Substitutions in a minibinder against a Cellulomonadaceae ferredoxin

Target, ferredoxin from Cellulomonadaceae: MKKHGTTSRLRIDAAACDGIGVCAHLASEVLELDRWGFPIITVRDLSRGELSAATRAVRACPRKALWIETSEVPSVVQRAPGVTTPS

Starting minibinder: SMHTVKGNLGKDKNGRELVAVVRARKGGVQIYIYDDDDMIVFSAEREKASPNENWTRKDVEEIFSKAIKKFPEFKKRLEKLKEKVLALL

Predicted starting complex, target first:
Amino acid sequence: MKKHGTTSRLRIDAAACDGIGVCAHLASEVLELDRWGFPIITVRDLSRGELSAATRAVRACPRKALWIETSEVPSVVQRAPGVTTPS
Amino acid sequence: SMHTVKGNLGKDKNGRELVAVVRARKGGVQIYIYDDDDMIVFSAEREKASPNENWTRKDVEEIFSKAIKKFPEFKKRLEKLKEKVLALL
């Protein structure tokens, strides 16, 4: 679960991946395998449980073709243009 | 044994940068197109009947024809990428 506008996403260098497929077995919550054994990312913004699974996949990837990208994007501003919040 | 060819297609109508990755090896050829969050927005493949059978020019022409039909605005870039893949034969 992101907190106060942080967003975490699983990223892949698809050209670097070798199709071993171990990452998807560790992180089926966020990855699928194609018939060739290459991972397909299925979740854009990671929940807390999905972040844990993605971290396992990143650590297990023998080609280091996966990483987690985190950004501090204010999610409230994007969803509520009419919100008047004194801060 | 496995060839991987990457090509930038450019921005779509939503401003998202699209990238194509083509993989070719005995047994088949595939193309995936990714958005700038690495999510797949298109895929096509030709799988041969045997894993020892080489991919062919016809296989490449078929997957690129499907990609161009889906993304006609990237036809020129996709044809350039296709020629790179065909050069591997």
């Amino acid at each position: 679960m992101k907190k106060h506008g942080t967003t975490s996403r699983l990223r892949i260098d698809a050209a670097a991946c070798d199709g071993i497929g171990v990452c998807a077995h560790l992180a089926s919550e966020v990855l699928e395998l194609d018939r060739w054994g290459f991972p397909i990312i299925t979740v854009r913004d990671l929940s807390r449980g999905e972040l844990s699974a993605a971290t396992r996949a990143v650590r297990a990837c023998p080609r280091k073709a996966l990483w987690i990208e985190t950004s501090e994007v204010p999610s409230v501003v994007q969803r509520a243009p009419g919100v008047t919040t004194p801060s | 044994s496995m060839h991987t060819v990457k090509g930038n297609l450019g921005k779509d109508k939503n401003g998202r940068e699209l990238v194509a990755v083509v993989r070719a090896r005995k047994g088949g050829v595939q193309i995936y197109i990714y958005d700038d969050d690495d999510m797949i927005v298109f895929s096509a493949e030709r799988e041969k009947a045997s894993p020892n059978e080489n991919w062919t020019r016809k296989d490449v022409e078929e997957i690129f024809s499907k990609a161009i039909k889906k993304f006609p605005e990237f036809k020129k870039r996709l044809e350039k990428l296709k020629e790179k893949v065909l050069a591997l034969l």

All structures and binding effects here were computed, not measured, and may be mistaken.

The binder mutant Y32K+D35N+I40V ranked higher than the starting design. On the binder's third strand, Y32 had hydrogen-bonded to target D34 and packed against target D34 and I40. Lysine kept the packing and formed a salt bridge with the aspartate, a plausible source of the gain. In the following loop, N35 gave up a salt bridge to target R44, while V40 still touched target I40. The individual effects could not be separated, and all three substitutions entered the parent sequence.

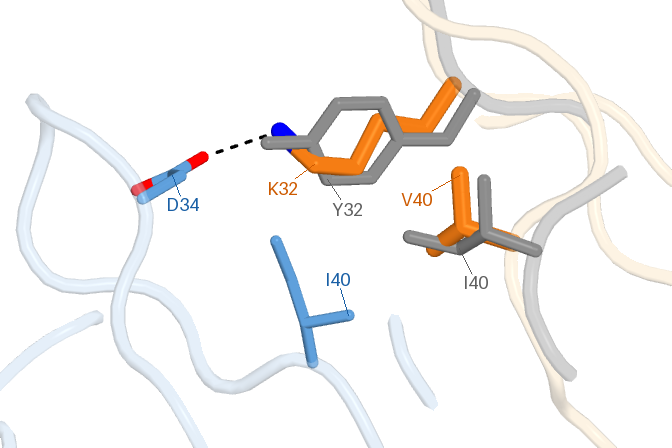
Y32K and I40V beside target D34 and I40, with old side chains in gray, new ones in orange and target residues in blue. The close-ups each come from a single predicted structure, whose polar contacts are dashed; the text goes by what most predictions agree on, which may be fewer bonds.

K32L+D38F was predicted to impair binding severely. No reliable complex was obtained, so only the old contacts offered clues. Leucine could not replace the salt bridge from K32 to target D34. Phenylalanine could reproduce neither the salt bridge from loop residue D38 to target R11 nor its hydrogen bond to the backbone of target I12.

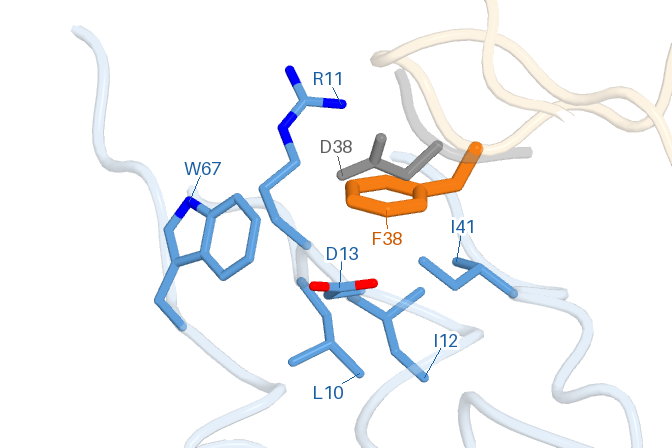
D38F with target L10, R11, I12, D13, I41 and W67.

M2P+K32V was a poorer predicted binder than the parent sequence. M2, near the binder's N-terminus, had lain against target W36 and F38, and K32 had reached target D34 and I40. Neither replacement made a lasting contact, probably because proline and valine were too short.

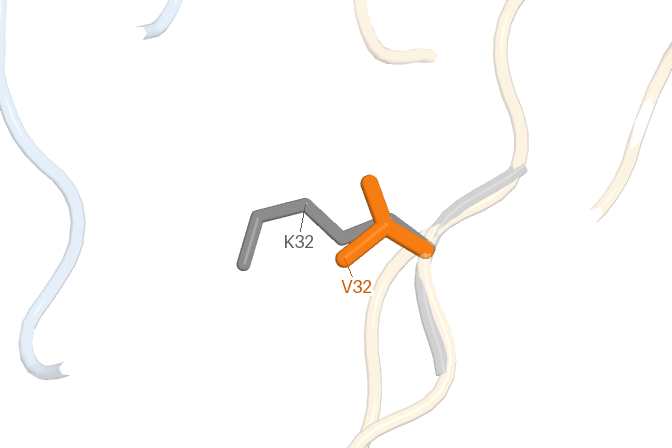
K32V, with the parent binder superimposed on the mutant's pose and no target residue near enough to be drawn.

R23Q+V29I ranked much lower. Like the arginine it replaced on the second strand, Q23 hydrogen-bonded to the backbone of target A14 and packed against target F38. Position 29, on the third strand, only grazed target W36 with either side chain. These contacts left the drop unexplained.

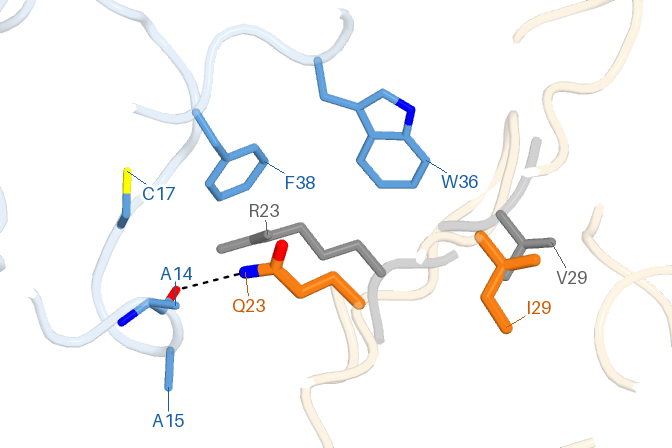
R23Q and V29I near target A14, A15, C17, W36 and F38.

R23V+K32R+E47A was expected to reduce affinity sharply. V23 lay against target W36 and F38 but could not hydrogen-bond to target A14. R32 kept the positive charge, yet touched target F38 instead of D34 and I40. On the fourth strand, A47 lost the glutamate's hydrogen bond to target W36. Any of these lost polar interactions may have mattered.

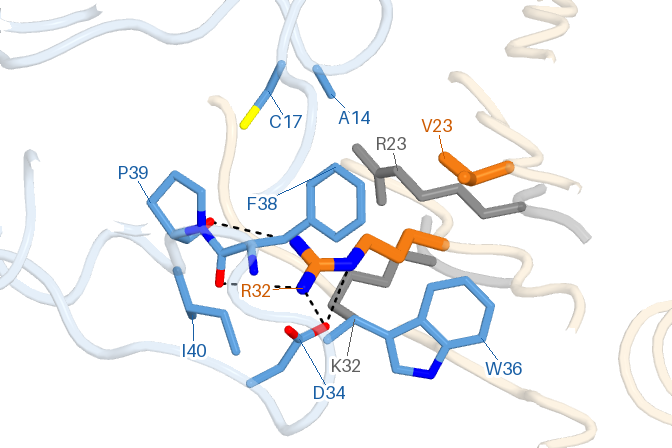
K32R and R23V with target A14, C17, D34, W36, F38, P39 and I40.

K6Q+E47D was predicted to be neutral. Position 6, on the first strand, merely brushed target A15 before and after. D47 preserved the hydrogen bond to target W36 and added a salt bridge to target R35, which brought no evident net benefit. The parent sequence was retained.

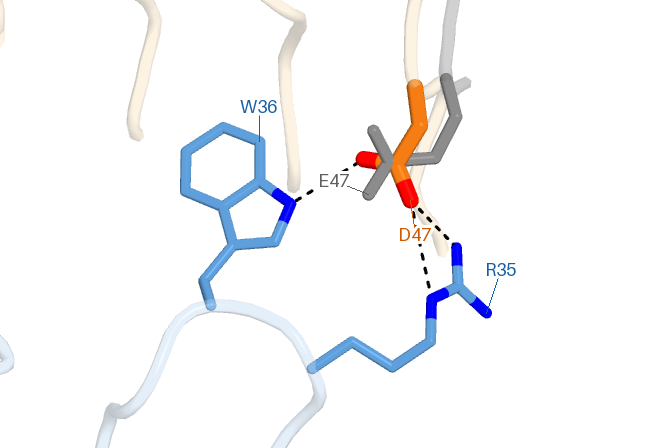
E47D beside target R35 and W36.

R23Q+R25S+Q30N was a far poorer predicted binder. Q23 again kept the arginine's contacts, but S25, on the same strand, scarcely reached target W36, against which R25 had packed. On the third strand, N30 still touched that tryptophan but lacked the glutamine's hydrogen bond to target D34. Binder E47 also lost its hydrogen bond to target W36. The shorter side chains may have fitted this patch less well, despite new packing against target A14 and R35 elsewhere.

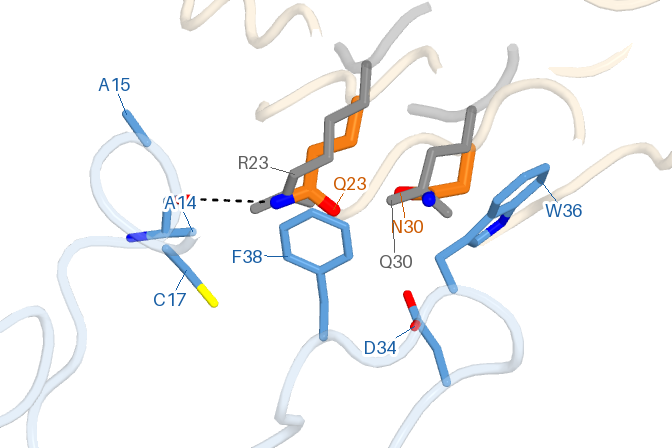
R23Q and Q30N near target A14, A15, C17, D34, W36 and F38.

M2I+T4E was predicted to be strongly deleterious. Branched I2 touched target F38 but no longer W36, whereas flexible methionine had covered both. On the first strand, E4 packed against target A15 as threonine had. Placing a charge beside that small nonpolar residue may have added a cost.

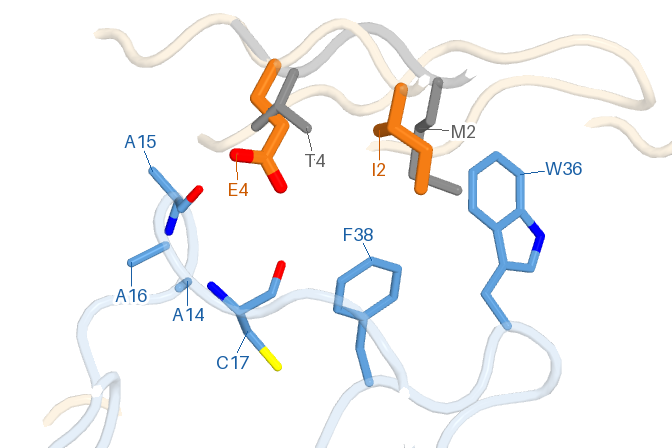
T4E and M2I with target A14, A15, A16, C17, W36 and F38.

Q30K+F74L left the ranking essentially unchanged. K30 turned the hydrogen bond with target D34 into a salt bridge and still packed against target W36, suggesting that either long polar side chain suited the site. Binder R23 gained a hydrogen bond to the backbone of target C17. Loop position 74 made no persistent target contact in either form, and neither substitution was adopted.

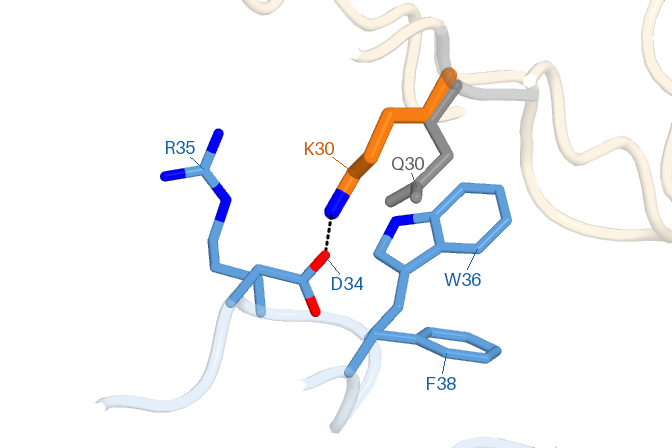
Q30K beside target D34, R35, W36 and F38.

R25H+K32I+M39S ranked far below the parent sequence. Its binding mode was too uncertain to interpret. The substitutions removed the arginine lying on target W36, the lysine paired with target D34, and the loop methionine spanning target I41, T42 and R44. Small, polar serine seemed an especially unlikely stand-in for that extended packing.

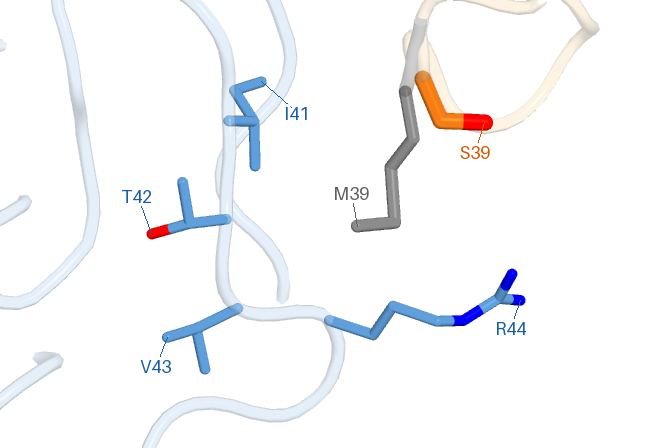
M39S with target I41, T42, V43 and R44.

D38P+V40H was expected to reduce affinity greatly. P38 rested against target R11 but lost the salt bridge to it and both the hydrogen bond and packing with target I12. H40 still touched target I40, although binder K32 no longer did, and binder D36 lost its backbone hydrogen bond to target R11. Rigid proline or bulkier histidine may have distorted the loop.

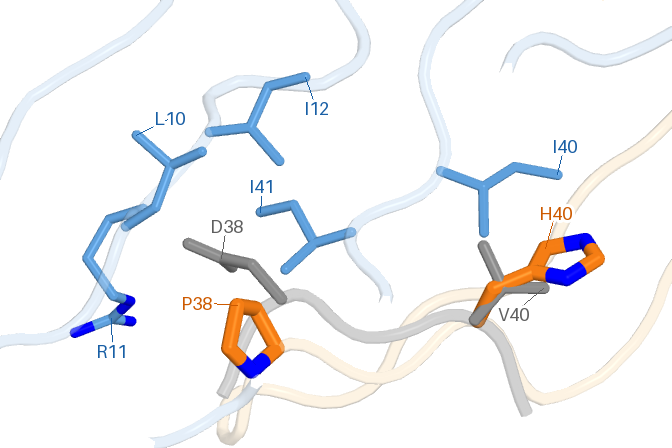
D38P and V40H near target L10, R11, I12, I40 and I41.

For G28L+E45V, the prediction was a large impairment of binding. L28, on the third strand, and V45, on the fourth, both packed against target W36, but binder R25 and Q30 ceased to do so. Valine also forfeited the glutamate's hydrogen bond to that tryptophan and salt bridge to target R35, although binder E47 took up the latter. The added hydrophobic groups apparently displaced useful contacts.

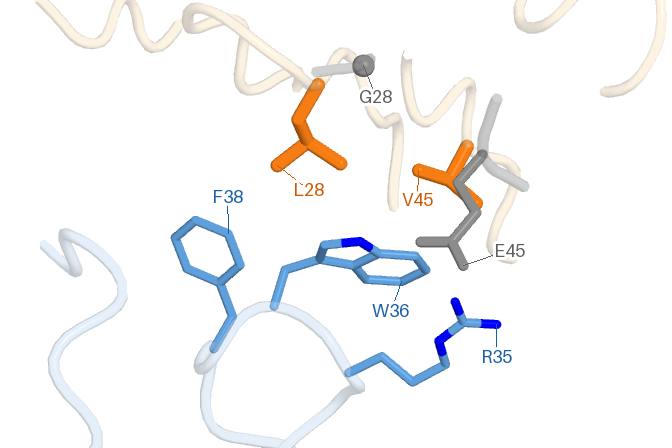
E45V and G28L beside target R35, W36 and F38.

D38T+F74L was predicted to be beneficial. T38 kept the packing and backbone hydrogen bond with target I12 while giving up the salt bridge to target R11. Neighboring binder D37 switched its salt bridge from target R9 to R11, packed against R11, and took over the backbone hydrogen bond from binder D36. L74 stayed clear of the target and had already appeared in a neutral mutant, so this loop rearrangement was the likelier cause, though unproven. Both substitutions joined the parent sequence.

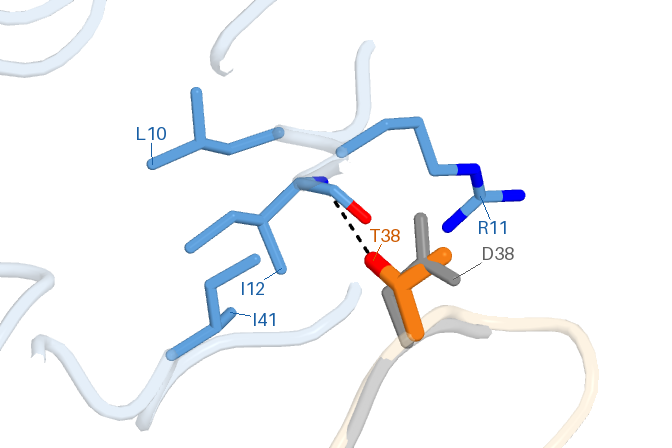
D38T with target L10, R11, I12 and I41.

K6Q+M39I ranked lower than this new parent sequence. Q6 touched target A15 just as lysine had. I39 retained target I41 but lost T42 and R44, and binder D37 stopped packing against target R44. Since K6Q had been tolerated alongside E47D, the shorter reach of isoleucine was the more probable explanation.

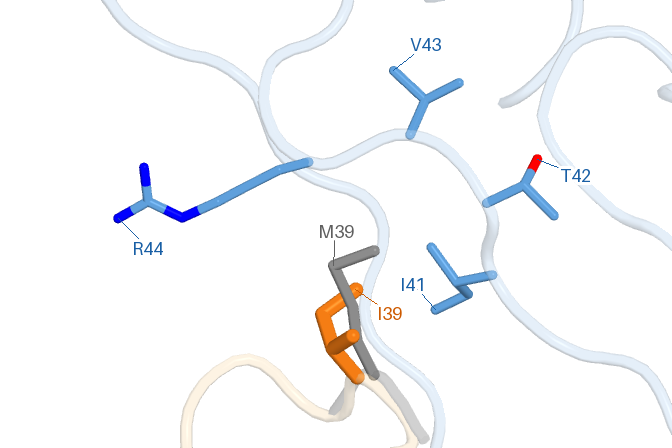
M39I beside target I41, T42, V43 and R44.

K6Y+R23I+E47D was predicted to be highly deleterious. The mutant could not be placed on the target with confidence. Isoleucine could not supply the hydrogen bond from R23 to target A14, and tyrosine added bulk where K6 had met target A15. E47D, at the contact with target W36, had been tolerated earlier and was less suspect.

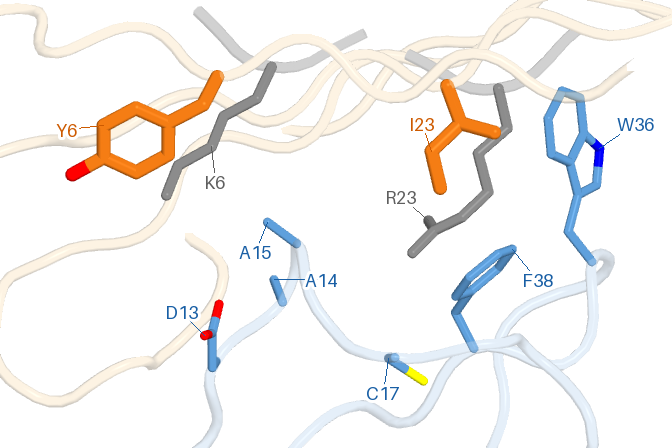
R23I and K6Y with target D13, A14, A15, C17, W36 and F38.

With R23L+K32R, the ranking fell steeply. No dependable model of the complex emerged. Leucine lacked a donor for the backbone of target A14, and arginine at position 32 had previously failed to reproduce the lysine's pairing with target D34.

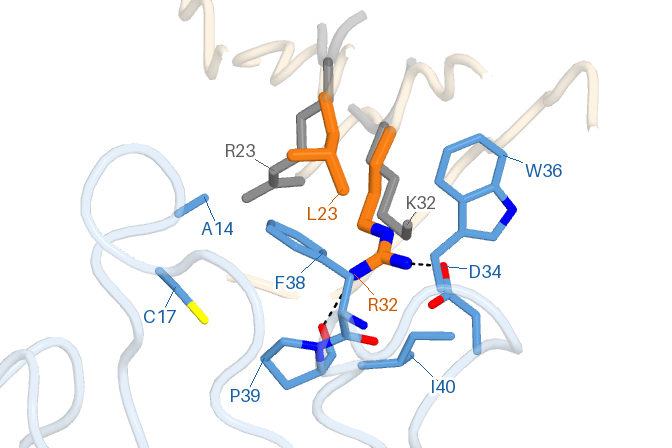
K32R and R23L near target A14, C17, D34, W36, F38, P39 and I40.

Q30A+K32V+E45K was a much poorer predicted binder. Its position on the target remained unresolved. The first two substitutions stripped target D34 of its polar partners, and the third put a positive charge where glutamate had paired with target R35, probably creating repulsion.

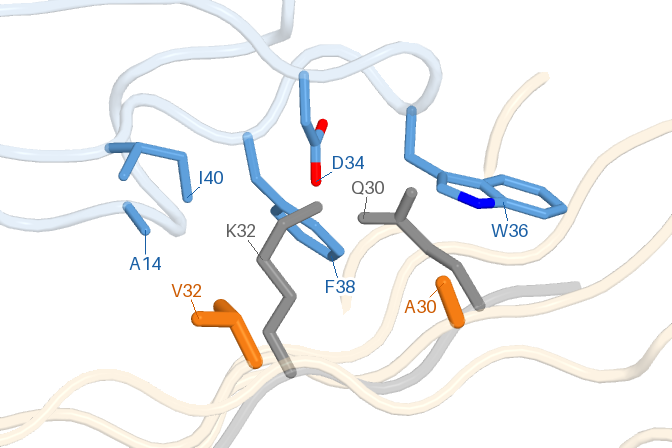
Q30A and K32V with target A14, D34, W36, F38 and I40.

R23K+M39K was predicted to impair binding markedly. K23 hydrogen-bonded to the backbones of target A14 and C17 and touched F38, but lost W36. K39 abandoned all of the methionine's contacts, perhaps repelled by target R44. In the same loop, binder T38 lost its hydrogen bond to target I12, and binder D37 its packing against target R11.

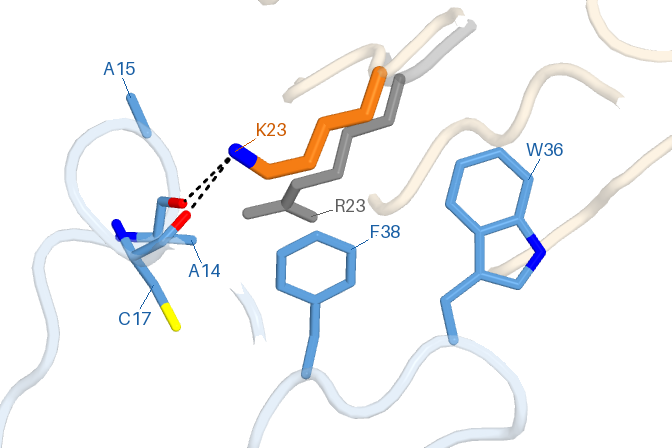
R23K beside target A14, A15, C17, W36 and F38.

The best design overall was therefore Y32K+D35N+D38T+I40V+F74L, which ranked far higher than the starting design and had a confidently predicted interface.

Final minibinder: SMHTVKGNLGKDKNGRELVAVVRARKGGVQIKIYNDDTMVVFSAEREKASPNENWTRKDVEEIFSKAIKKFPELKKRLEKLKEKVLALL

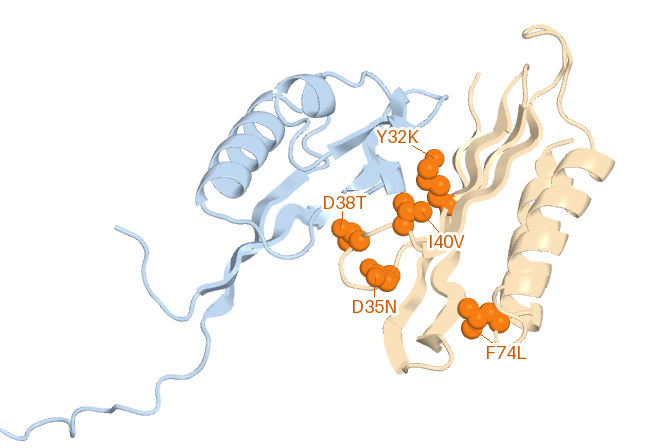
The final complex, with the target in pale blue, the binder in pale orange and side chains that differ from the start as orange spheres.

Because substitutions were always combined, the preferences at individual positions remained inferences. On the binder's strands, the predictions favored lysine at 32 and glutamine or lysine at 30, facing target D34. They also favored arginine at 23, spanning the backbone of target A14 and the rings of W36 and F38; every mutant that replaced it ranked much lower. Around those rings they preferred the long side chains of binder M2 and R25, with acidic residues at 45 and 47 toward target R35 and W36.

In the binding loop, the predictions favored D37 paired with target R11, a small hydrogen-bonding residue such as threonine at 38 against target I12, methionine at 39 along target I41, T42 and R44, and a compact valine at 40 against target I40. They disfavored shortening the long contact residues, exchanging polar partners for hydrophobic ones, putting proline or aromatic bulk at 38 or 40, and placing lysine at 39 or 45, near the target's arginines.